The target is a nucleotidyltransferase, or possibly one domain of it.

Target sequence: MKLSKEDIQKIKTVLELSPVDKAYIFGSYARGDADMDSDIDILLELDYSQHIGLAFVKIKNDLEDILKKPVDLLTEKSISKHISSFIKSDKKLIYER

Starting nanobody, numbered sequentially along the chain: DVQLVESGGGLVQPGGSLRLSCAYSGSIFGIRFMDWYRQAPGKERELVAGILLRPHRRADSTNYADSVKGRFTISRDSAKNTVYLQMNSLKPEDTAVYYCNALKQIYGYVYEYWGQGTQVTVSS

This is the structural model for those sequences.
């Protein structure tokens, strides 16, 4: 199971109102092997020149509301020092500001 | 506000096994990565194995350096707040100080914590 073009557009709509420079999907939805119980795994490059705090929480809630599925948000900062081959090989760019 | 305590290091012969433990405590909500690094004398610290902690009882995701694949296994016991590194078929080149590392993500901000390290020596 993959994200539809409609789902990707919903994600873009939420993110363009947010302090996000880039977003990627990774994990089962990026590989195309997601099932009905899979979370949507999203990796964000945040614009830390803006106030993030509550904006990050709002992004997660808005994405879950519009996609009707659980969303797992990671930041690029959390993986930039720690090479994870499954994230690097799987990730697909879906949004760039 | 996160404490990491490594244990299980020691001296072993080539081909031997060790199991390292990293107990994490304190303000542990939001930890997303638990990793093992190692540093041999005169070398840079390098990632050995990592585990991405998944929310909602999903299976954790693991990753390994090529030099240890098939020999080392990282695992987590969430009930004990402990991450393990099972090291089998040890070689002299595995000799290093092994460090536990945690990355916590809260509200889009990332915090990094290190343990003190535990020595592993593989010698004939």
């Amino acid at each position: 199971m993959k994200l539809s073009k409609e789902d990707i557009q919903k994600i873009k709509t939420v993110l363009e109102l947010s302090p996000v420079d880039k977003a990627y999907i990774f994990g089962s939805y990026a590989r195309g092997d997601a099932d009905m119980d899979s979370d949507i795994d999203i990796l964000l490059e945040l614009d830390y020149s803006q106030h993030i705090g509550l904006a990050f929480v709002k992004i997660k809630n808005d994405l879950e509301d519009i996609l009707k599925k659980p969303v797992d948000l990671l930041t690029e900062k959390s993986i930039s020092k720690h090479i994870s081959s499954f994230i690097k090989s799987d990730k697909k760019l879906i949004y760039e500001r | 506000d996160v404490q990491l305590v490594e244990s299980g290091g020691g001296l072993v012969q080539p081909g031997g096994s060790l199991r390292l433990s990293c107990a994490y405590s304190g303000s542990i909500f939001g930890i997303r990565f638990m990793d093992w690094y190692r540093q041999a004398p005169g070398k840079e610290r390098e990632l050995v194995a990592g585990i991405l902690l998944r929310p909602h009882r999903r299976a954790d995701s693991t990753n390994y350096a090529d030099s240890v694949k098939g020999r080392f296994t990282i695992s987590r016991d969430s009930a004990k707040n402990t991450v393990y590194l099972q090291m089998n078929s040890l070689k002299p080149e595995d000799t290093a100080v092994y460090y536990c590392n945690a990355l916590k993500q809260i509200y889009g901000y990332v915090y990094e914590y290190w343990g003190q390290g535990t020595q592993v020596t593989v010698s004939s």

All structures and binding outcomes here come from computational prediction, not from measurement.

## Trial 1: N101P

What does N101P, in the binder's CDR3, do to the starting design? Predicted binding is essentially unchanged. N101 only grazes the target's H82, and proline makes no lasting contact, so there seems little to lose. Nearby, the binder's L103 reaches target K81 while its Y37 stops resting against H82. The starting design remains the parent, the design on which the next substitution is made.

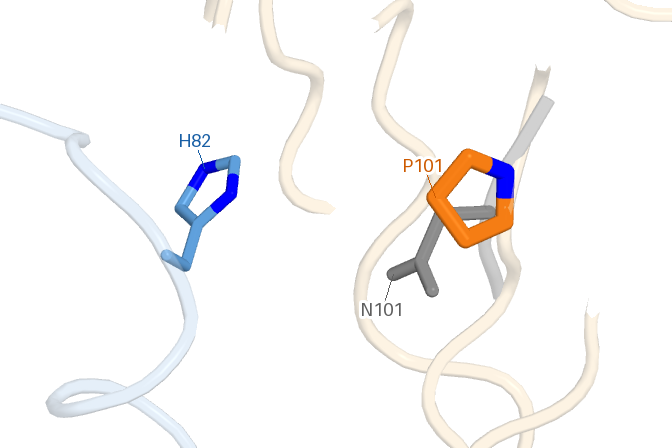
N101P beside target H82, with the old side chain gray, the new one orange and target residues blue. Each close-up shows one of several predicted models, with close polar atoms joined by dashes; the text goes by what most predictions agree on, which may be fewer bonds.

## Trial 2: L52K and V110S

How does the binder fare with L52K in CDR2 and V110S in CDR3? It is predicted to bind worse, and cannot be placed reliably on the target. In the parent, L52 lies against target L74 and F86, and V110 against target K77 and S78. Both substitutions replace a nonpolar side chain with a polar one, so either could be responsible. Neither is kept.

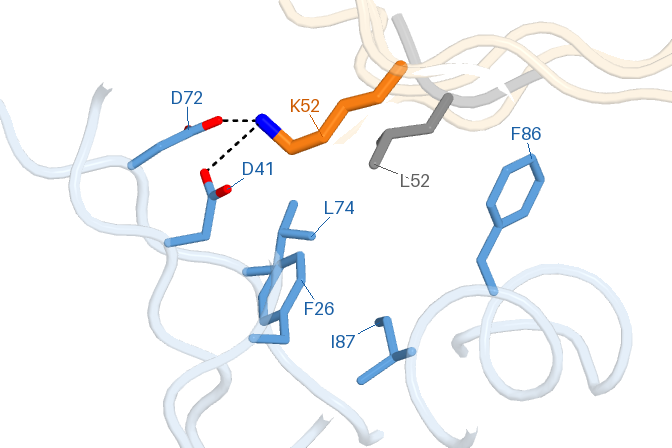
L52K with target F26, D41, D72, L74, F86 and I87.

## Trial 3: E112D

Does shortening a CDR3 acid with E112D matter? The variant is predicted to bind about as well as the parent. Aspartate keeps the salt bridge to target K81 but gives up glutamate's hydrogen bond to target H82, which appears dispensable. E112 stays.

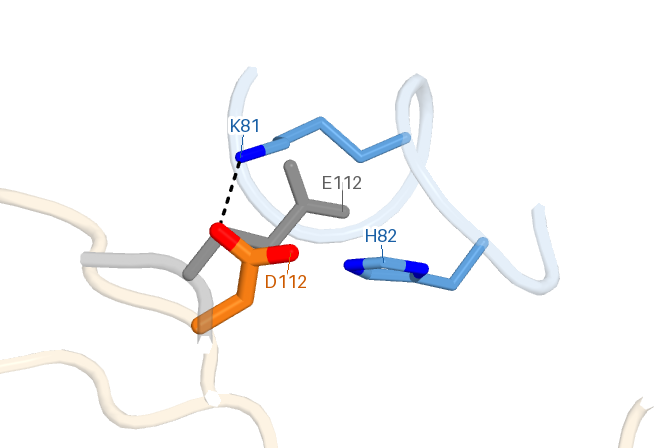
E112D with target K81 and H82.

## Trial 4: Q105S

Can serine stand in for glutamine in CDR3, as in Q105S? Predicted binding is greatly reduced, and no dependable binding mode emerges. Q105 lies along target L74 and T75, hydrogen bonding to the backbone of L73 and T75 and to the T75 side chain. Serine is polar too, but probably too short to reach these partners. The glutamine is retained.

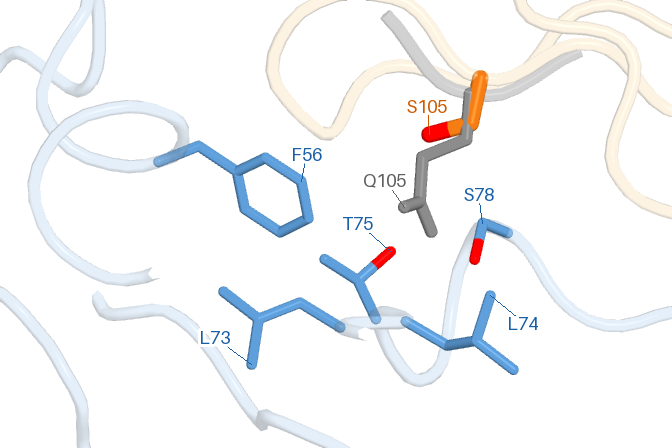
Q105S with target F56, L73, L74, T75 and S78.

## Trial 5: L52D

What happens with an acid in CDR2, through L52D? The result is a poorer predicted binder whose position on the target is uncertain. The leucine's partners, target L74 and F86, are hydrophobic. Burying a carboxylate there would likely strip it of water and offer nothing in return. The parent stands.

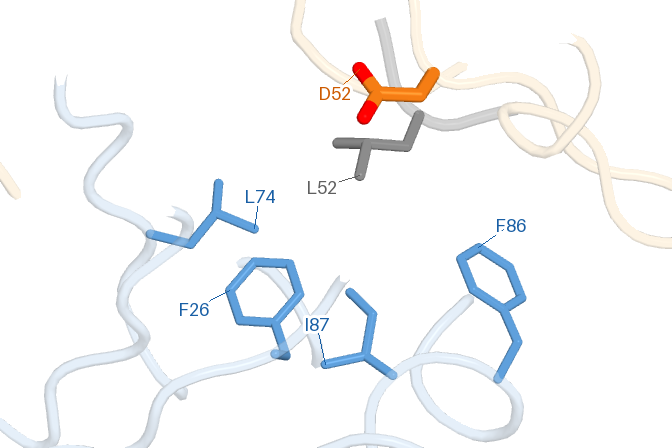
L52D with target F26, L74, F86 and I87.

## Trial 6: L52F

And what of an aromatic ring at the same position, L52F? Predicted binding is improved. Phenylalanine keeps the contacts with target L74 and F86 and extends to F26 and I87, suggesting that leucine leaves part of this hydrophobic patch uncovered. The binder's H56 also gains a hydrogen bond to target D39. This variant becomes the parent.

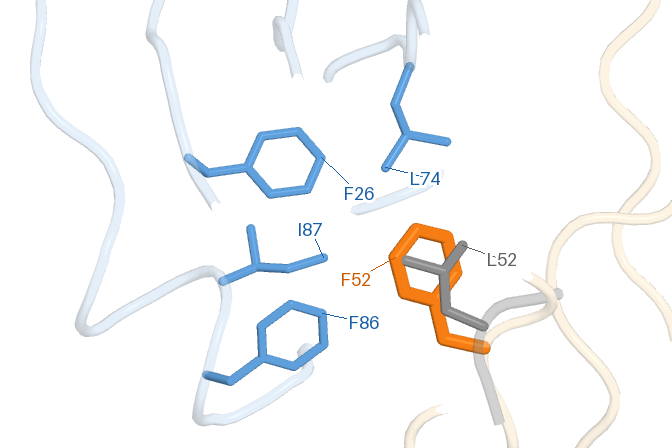
L52F with target F26, L74, F86 and I87.

## Trial 7: L103T

How does a smaller, polar residue fare in CDR3, with L103T? The variant is a better predicted binder. In the parent, L103 leans against target S78, K81 and H82. Threonine lets go of K81, stays against S78 and forms a hydrogen bond to H82. A hydroxyl plausibly suits these polar neighbours better than a purely hydrocarbon side chain. L103T joins L52F in the parent.

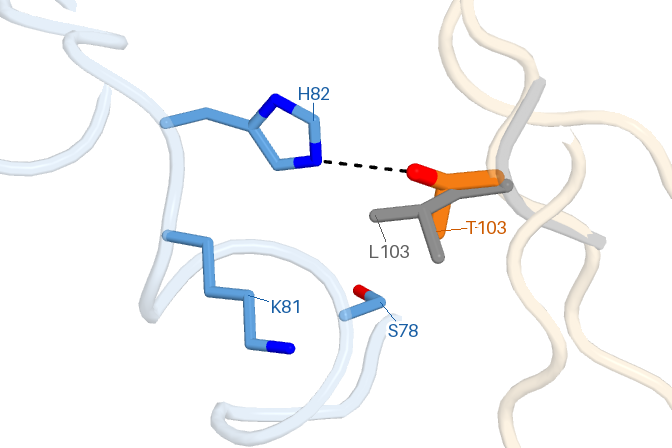
L103T with target S78, K81 and H82.

## Trial 8: E112D

Does E112D behave differently in the updated parent? Once again, predicted binding hardly moves. Either acid forms the salt bridge with target K81, perhaps because a flexible lysine can adjust to both lengths. A new hydrogen bond from the binder's Q105 to target S78 brings no evident benefit, and the parent is left as it is.

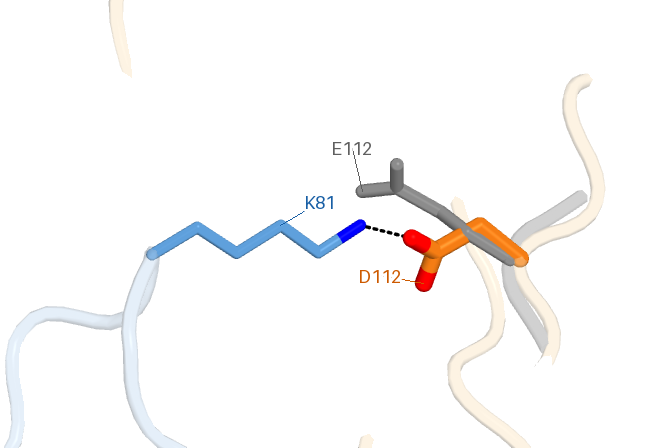
E112D with target K81.

## Trial 9: F33M

Can a flexible chain replace a CDR1 ring, as in F33M? This design is predicted to bind worse. F33 spans target L74, S78, I79 and H82, whereas methionine holds only I79 and H82. The broad, flat ring probably fills this space more completely. Added contacts from the binder's N63 and Q105 do not make up the difference, so F33 stays.

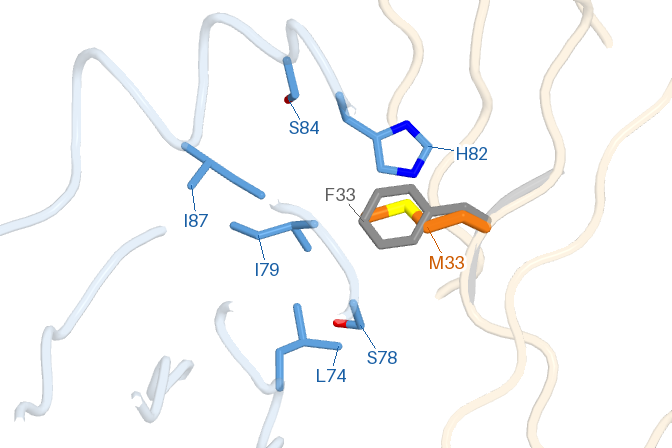
F33M with target L74, S78, I79, H82, S84 and I87.

## Trial 10: R57H and Y109V

What follows from pairing R57H in CDR2 with Y109V in CDR3? Predicted binding is reduced. Neither arginine nor histidine at binder position 57 engages the target consistently. Y109, however, rests against target Y48 and I52 and hydrogen bonds to the I52 backbone, and valine loses all of this. That makes Y109V the likelier cause, though the pair does not isolate it. Both are dropped.

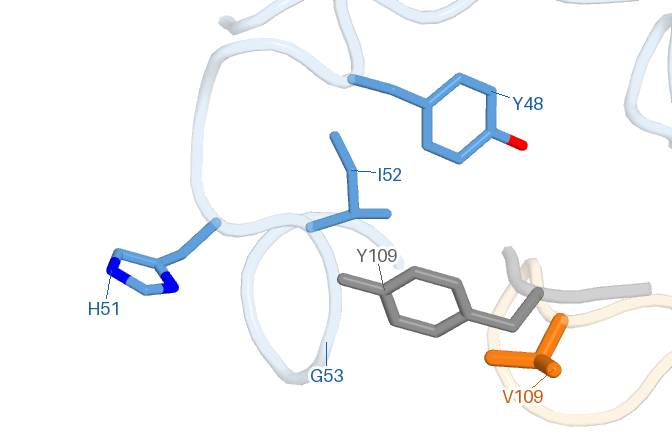
Y109V with target Y48, H51, I52 and G53.

## Trial 11: R54I and N101L

What if R54I in CDR2 and N101L in CDR3 add nonpolar side chains together? The pair gives a poorer predicted binder. R54 forms a salt bridge with target D41, and isoleucine replaces it with no lasting contact of any kind. L101 meets target K81, as do the binder's Y37 and W114. Leaving position 54 idle may cost more than these contacts return, but the two effects cannot be separated. The parent is kept.

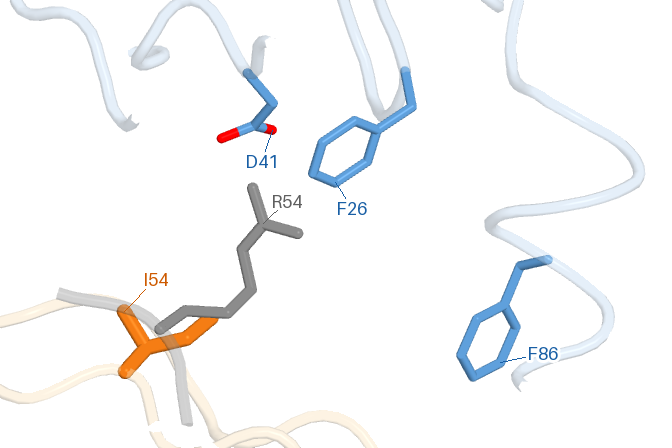
R54I with target F26, D41 and F86.

## Trial 12: V110I

How much difference does one extra carbon make, with V110I in CDR3? The binder is predicted to bind worse. Isoleucine touches target K77 and S78 just as valine does, but the binder's T103 loses its contact with S78. The added bulk may nudge the loop, although the contacts offer no firm explanation. V110 remains.

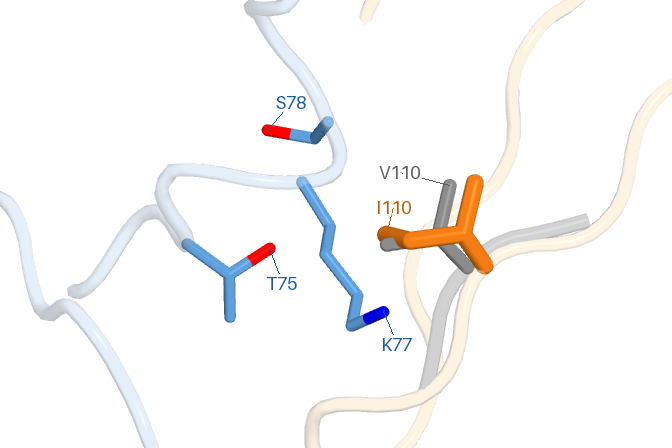
V110I with target T75, K77 and S78.

## Trial 13: E112Y

What happens when E112Y removes a charge from CDR3? Predicted binding stays about level. The salt bridge to target K81 disappears, and tyrosine instead hydrogen bonds to the backbone of target K77. One polar contact may simply offset the other, or the position may contribute little. The parent keeps E112.

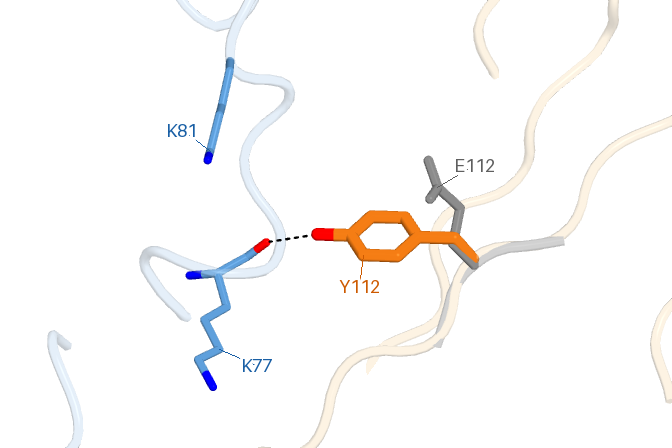
E112Y with target K77 and K81.

## Trial 14: G108P and Y109F

How does CDR3 respond to the adjacent substitutions G108P and Y109F? The variant is a far poorer predicted binder, with no trustworthy placement on the target. In the parent, the G108 backbone hydrogen bonds to target Y48. Proline lacks a backbone NH and restricts the loop's shape, while phenylalanine lacks the hydroxyl that probably links Y109 to the target's I52 backbone. Either change could matter, and neither is carried forward.

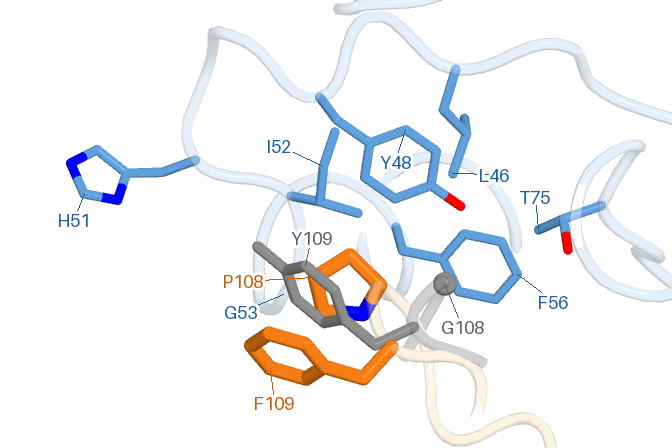
G108P and Y109F laid onto the parent's pose, with target L46, Y48, H51, I52, G53, F56 and T75.

## Trial 15: Y109L

What does Y109L do by itself? It reduces predicted binding. Leucine only brushes target Y48 and loses both the packing and the backbone hydrogen bond at target I52. With this position changed alone, the result suggests that hydrophobicity is not enough, and that tyrosine's ring, its hydroxyl or both are useful. Y109 stays.

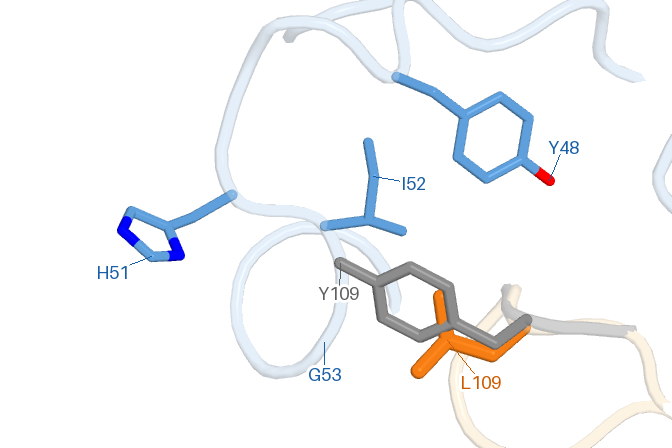
Y109L with target Y48, H51, I52 and G53.

## Trial 16: Q105V

How does a nonpolar residue fare at position 105, through Q105V? The design is predicted to bind much worse, and its docking is again unreliable. Valine's side chain cannot make glutamine's hydrogen bonds to target L73 and T75. Together with the serine result, this suggests that the site needs both reach and a polar tip. The parent is unchanged.

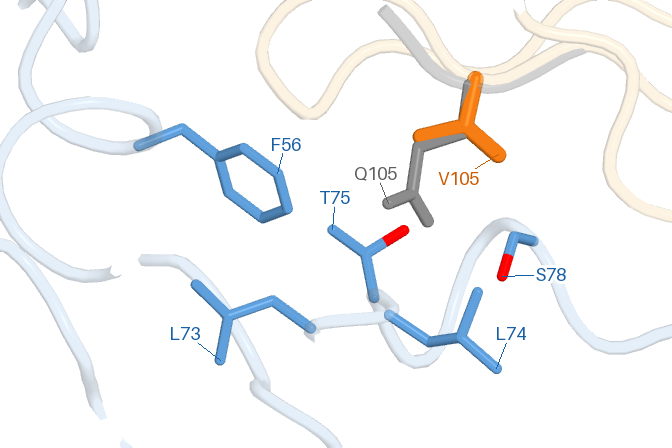
Q105V with target F56, L73, L74, T75 and S78.

## Trial 17: R54W and H56R

What comes of combining R54W and H56R in CDR2? The new design is predicted to bind better. Position 54 gives up its salt bridge to target D41, but tryptophan lies against F26, D41 and F86, covering more of the patch that the binder's F52 occupies. H56 only skims target D39 in the parent, whereas R56 forms a salt bridge with it and touches target P70.

Unlike isoleucine, tryptophan replaces the arginine's contact with new ones, which may explain the contrast with trial 11. Neither substitution is tested alone, so the gain belongs to the pair, and both enter the parent.

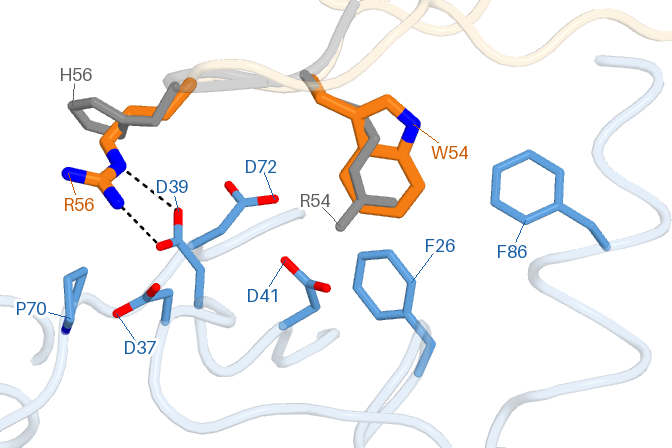
R54W and H56R with target F26, D37, D39, D41, P70, D72 and F86.

## Trial 18: F33L

Can leucine take the place of the CDR1 phenylalanine, with F33L? Predicted binding falls sharply. Leucine keeps target H82 but loses S78 and I79. Elsewhere, the binder's F52 parts from target F26, its N63 from I83, and its T103 no longer hydrogen bonds to H82. These wider losses suggest that the ring helps seat the surrounding interface. F33 is retained.

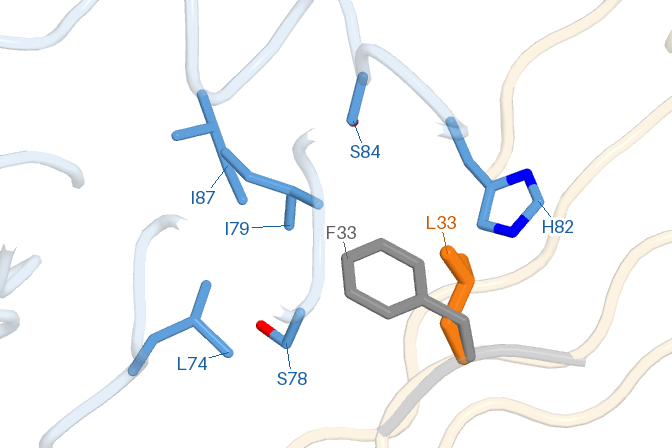
F33L with target L74, S78, I79, H82, S84 and I87.

## Trial 19: F52A and Y109Q

What is the effect of F52A in CDR2 together with Y109Q in CDR3? This is a much poorer predicted binder. Alanine abandons target F26, L74 and I87 and scarcely reaches F86, while glutamine makes only glancing contact with target Y48 and I52. The binder's F33 and W54 pick up target L74, but its R58 loses a salt bridge to D39. Both missing rings probably contribute, in unknown shares, and neither substitution is kept.

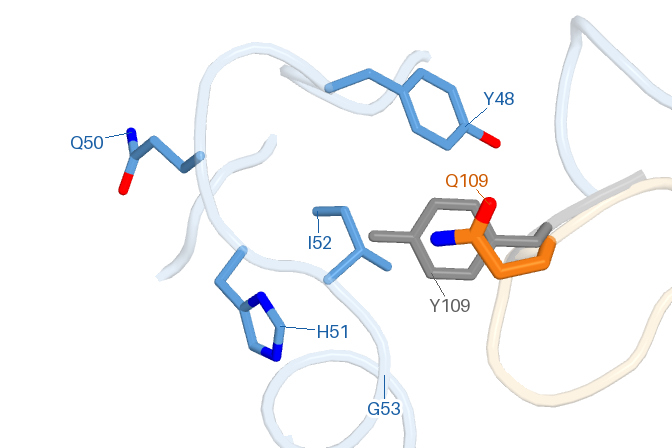
Y109Q with target Y48, Q50, H51, I52 and G53.

## What the target favors

The best design overall carries L52F, R54W, H56R and L103T. It is predicted to bind far better than the starting nanobody, and its interface is modelled with confidence.

Final sequence: DVQLVESGGGLVQPGGSLRLSCAYSGSIFGIRFMDWYRQAPGKERELVAGIFLWPRRRADSTNYADSVKGRFTISRDSAKNTVYLQMNSLKPEDTAVYYCNATKQIYGYVYEYWGQGTQVTVSS

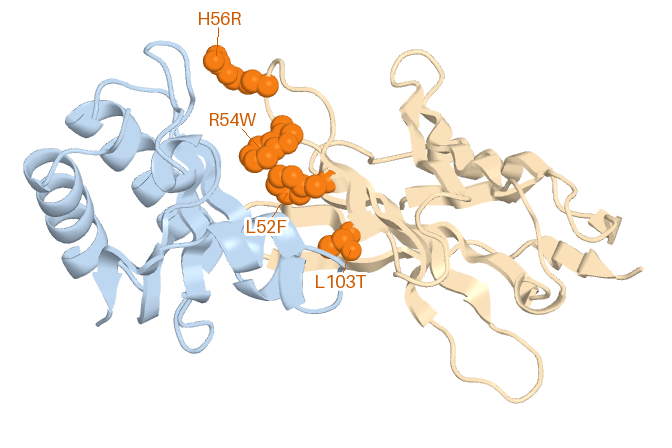
The whole final complex, with the target pale blue, the binder pale orange and the side chains that differ from the start as orange spheres.

The predictions favor large aromatic side chains over the target's hydrophobic patch of F26, L74, F86 and I87, supplied by the binder's F52 and W54. Beside it, the target's acidic D39, D41 and D72 pair with the binder's R56, R58 and R32. Support for W54 and R56 is joint, and the roles of R32 and R58 rest on modelled contacts alone.

Elsewhere, the predictions favor phenylalanine at binder position 33 against target S78, I79 and H82, and threonine at 103 to hydrogen bond with H82. They favor glutamine at 105 to reach target L73 and T75, and tyrosine at 109 against target Y48 and I52, with glycine at 108 best left in place. Valine is preferred to isoleucine at 110, while position 112 accepts either acid or tyrosine, and 101 tolerates proline.

For predicted binding, the changes to avoid are a charge at binder position 52, a shorter side chain at 105, and a non-aromatic replacement at 33 or 109.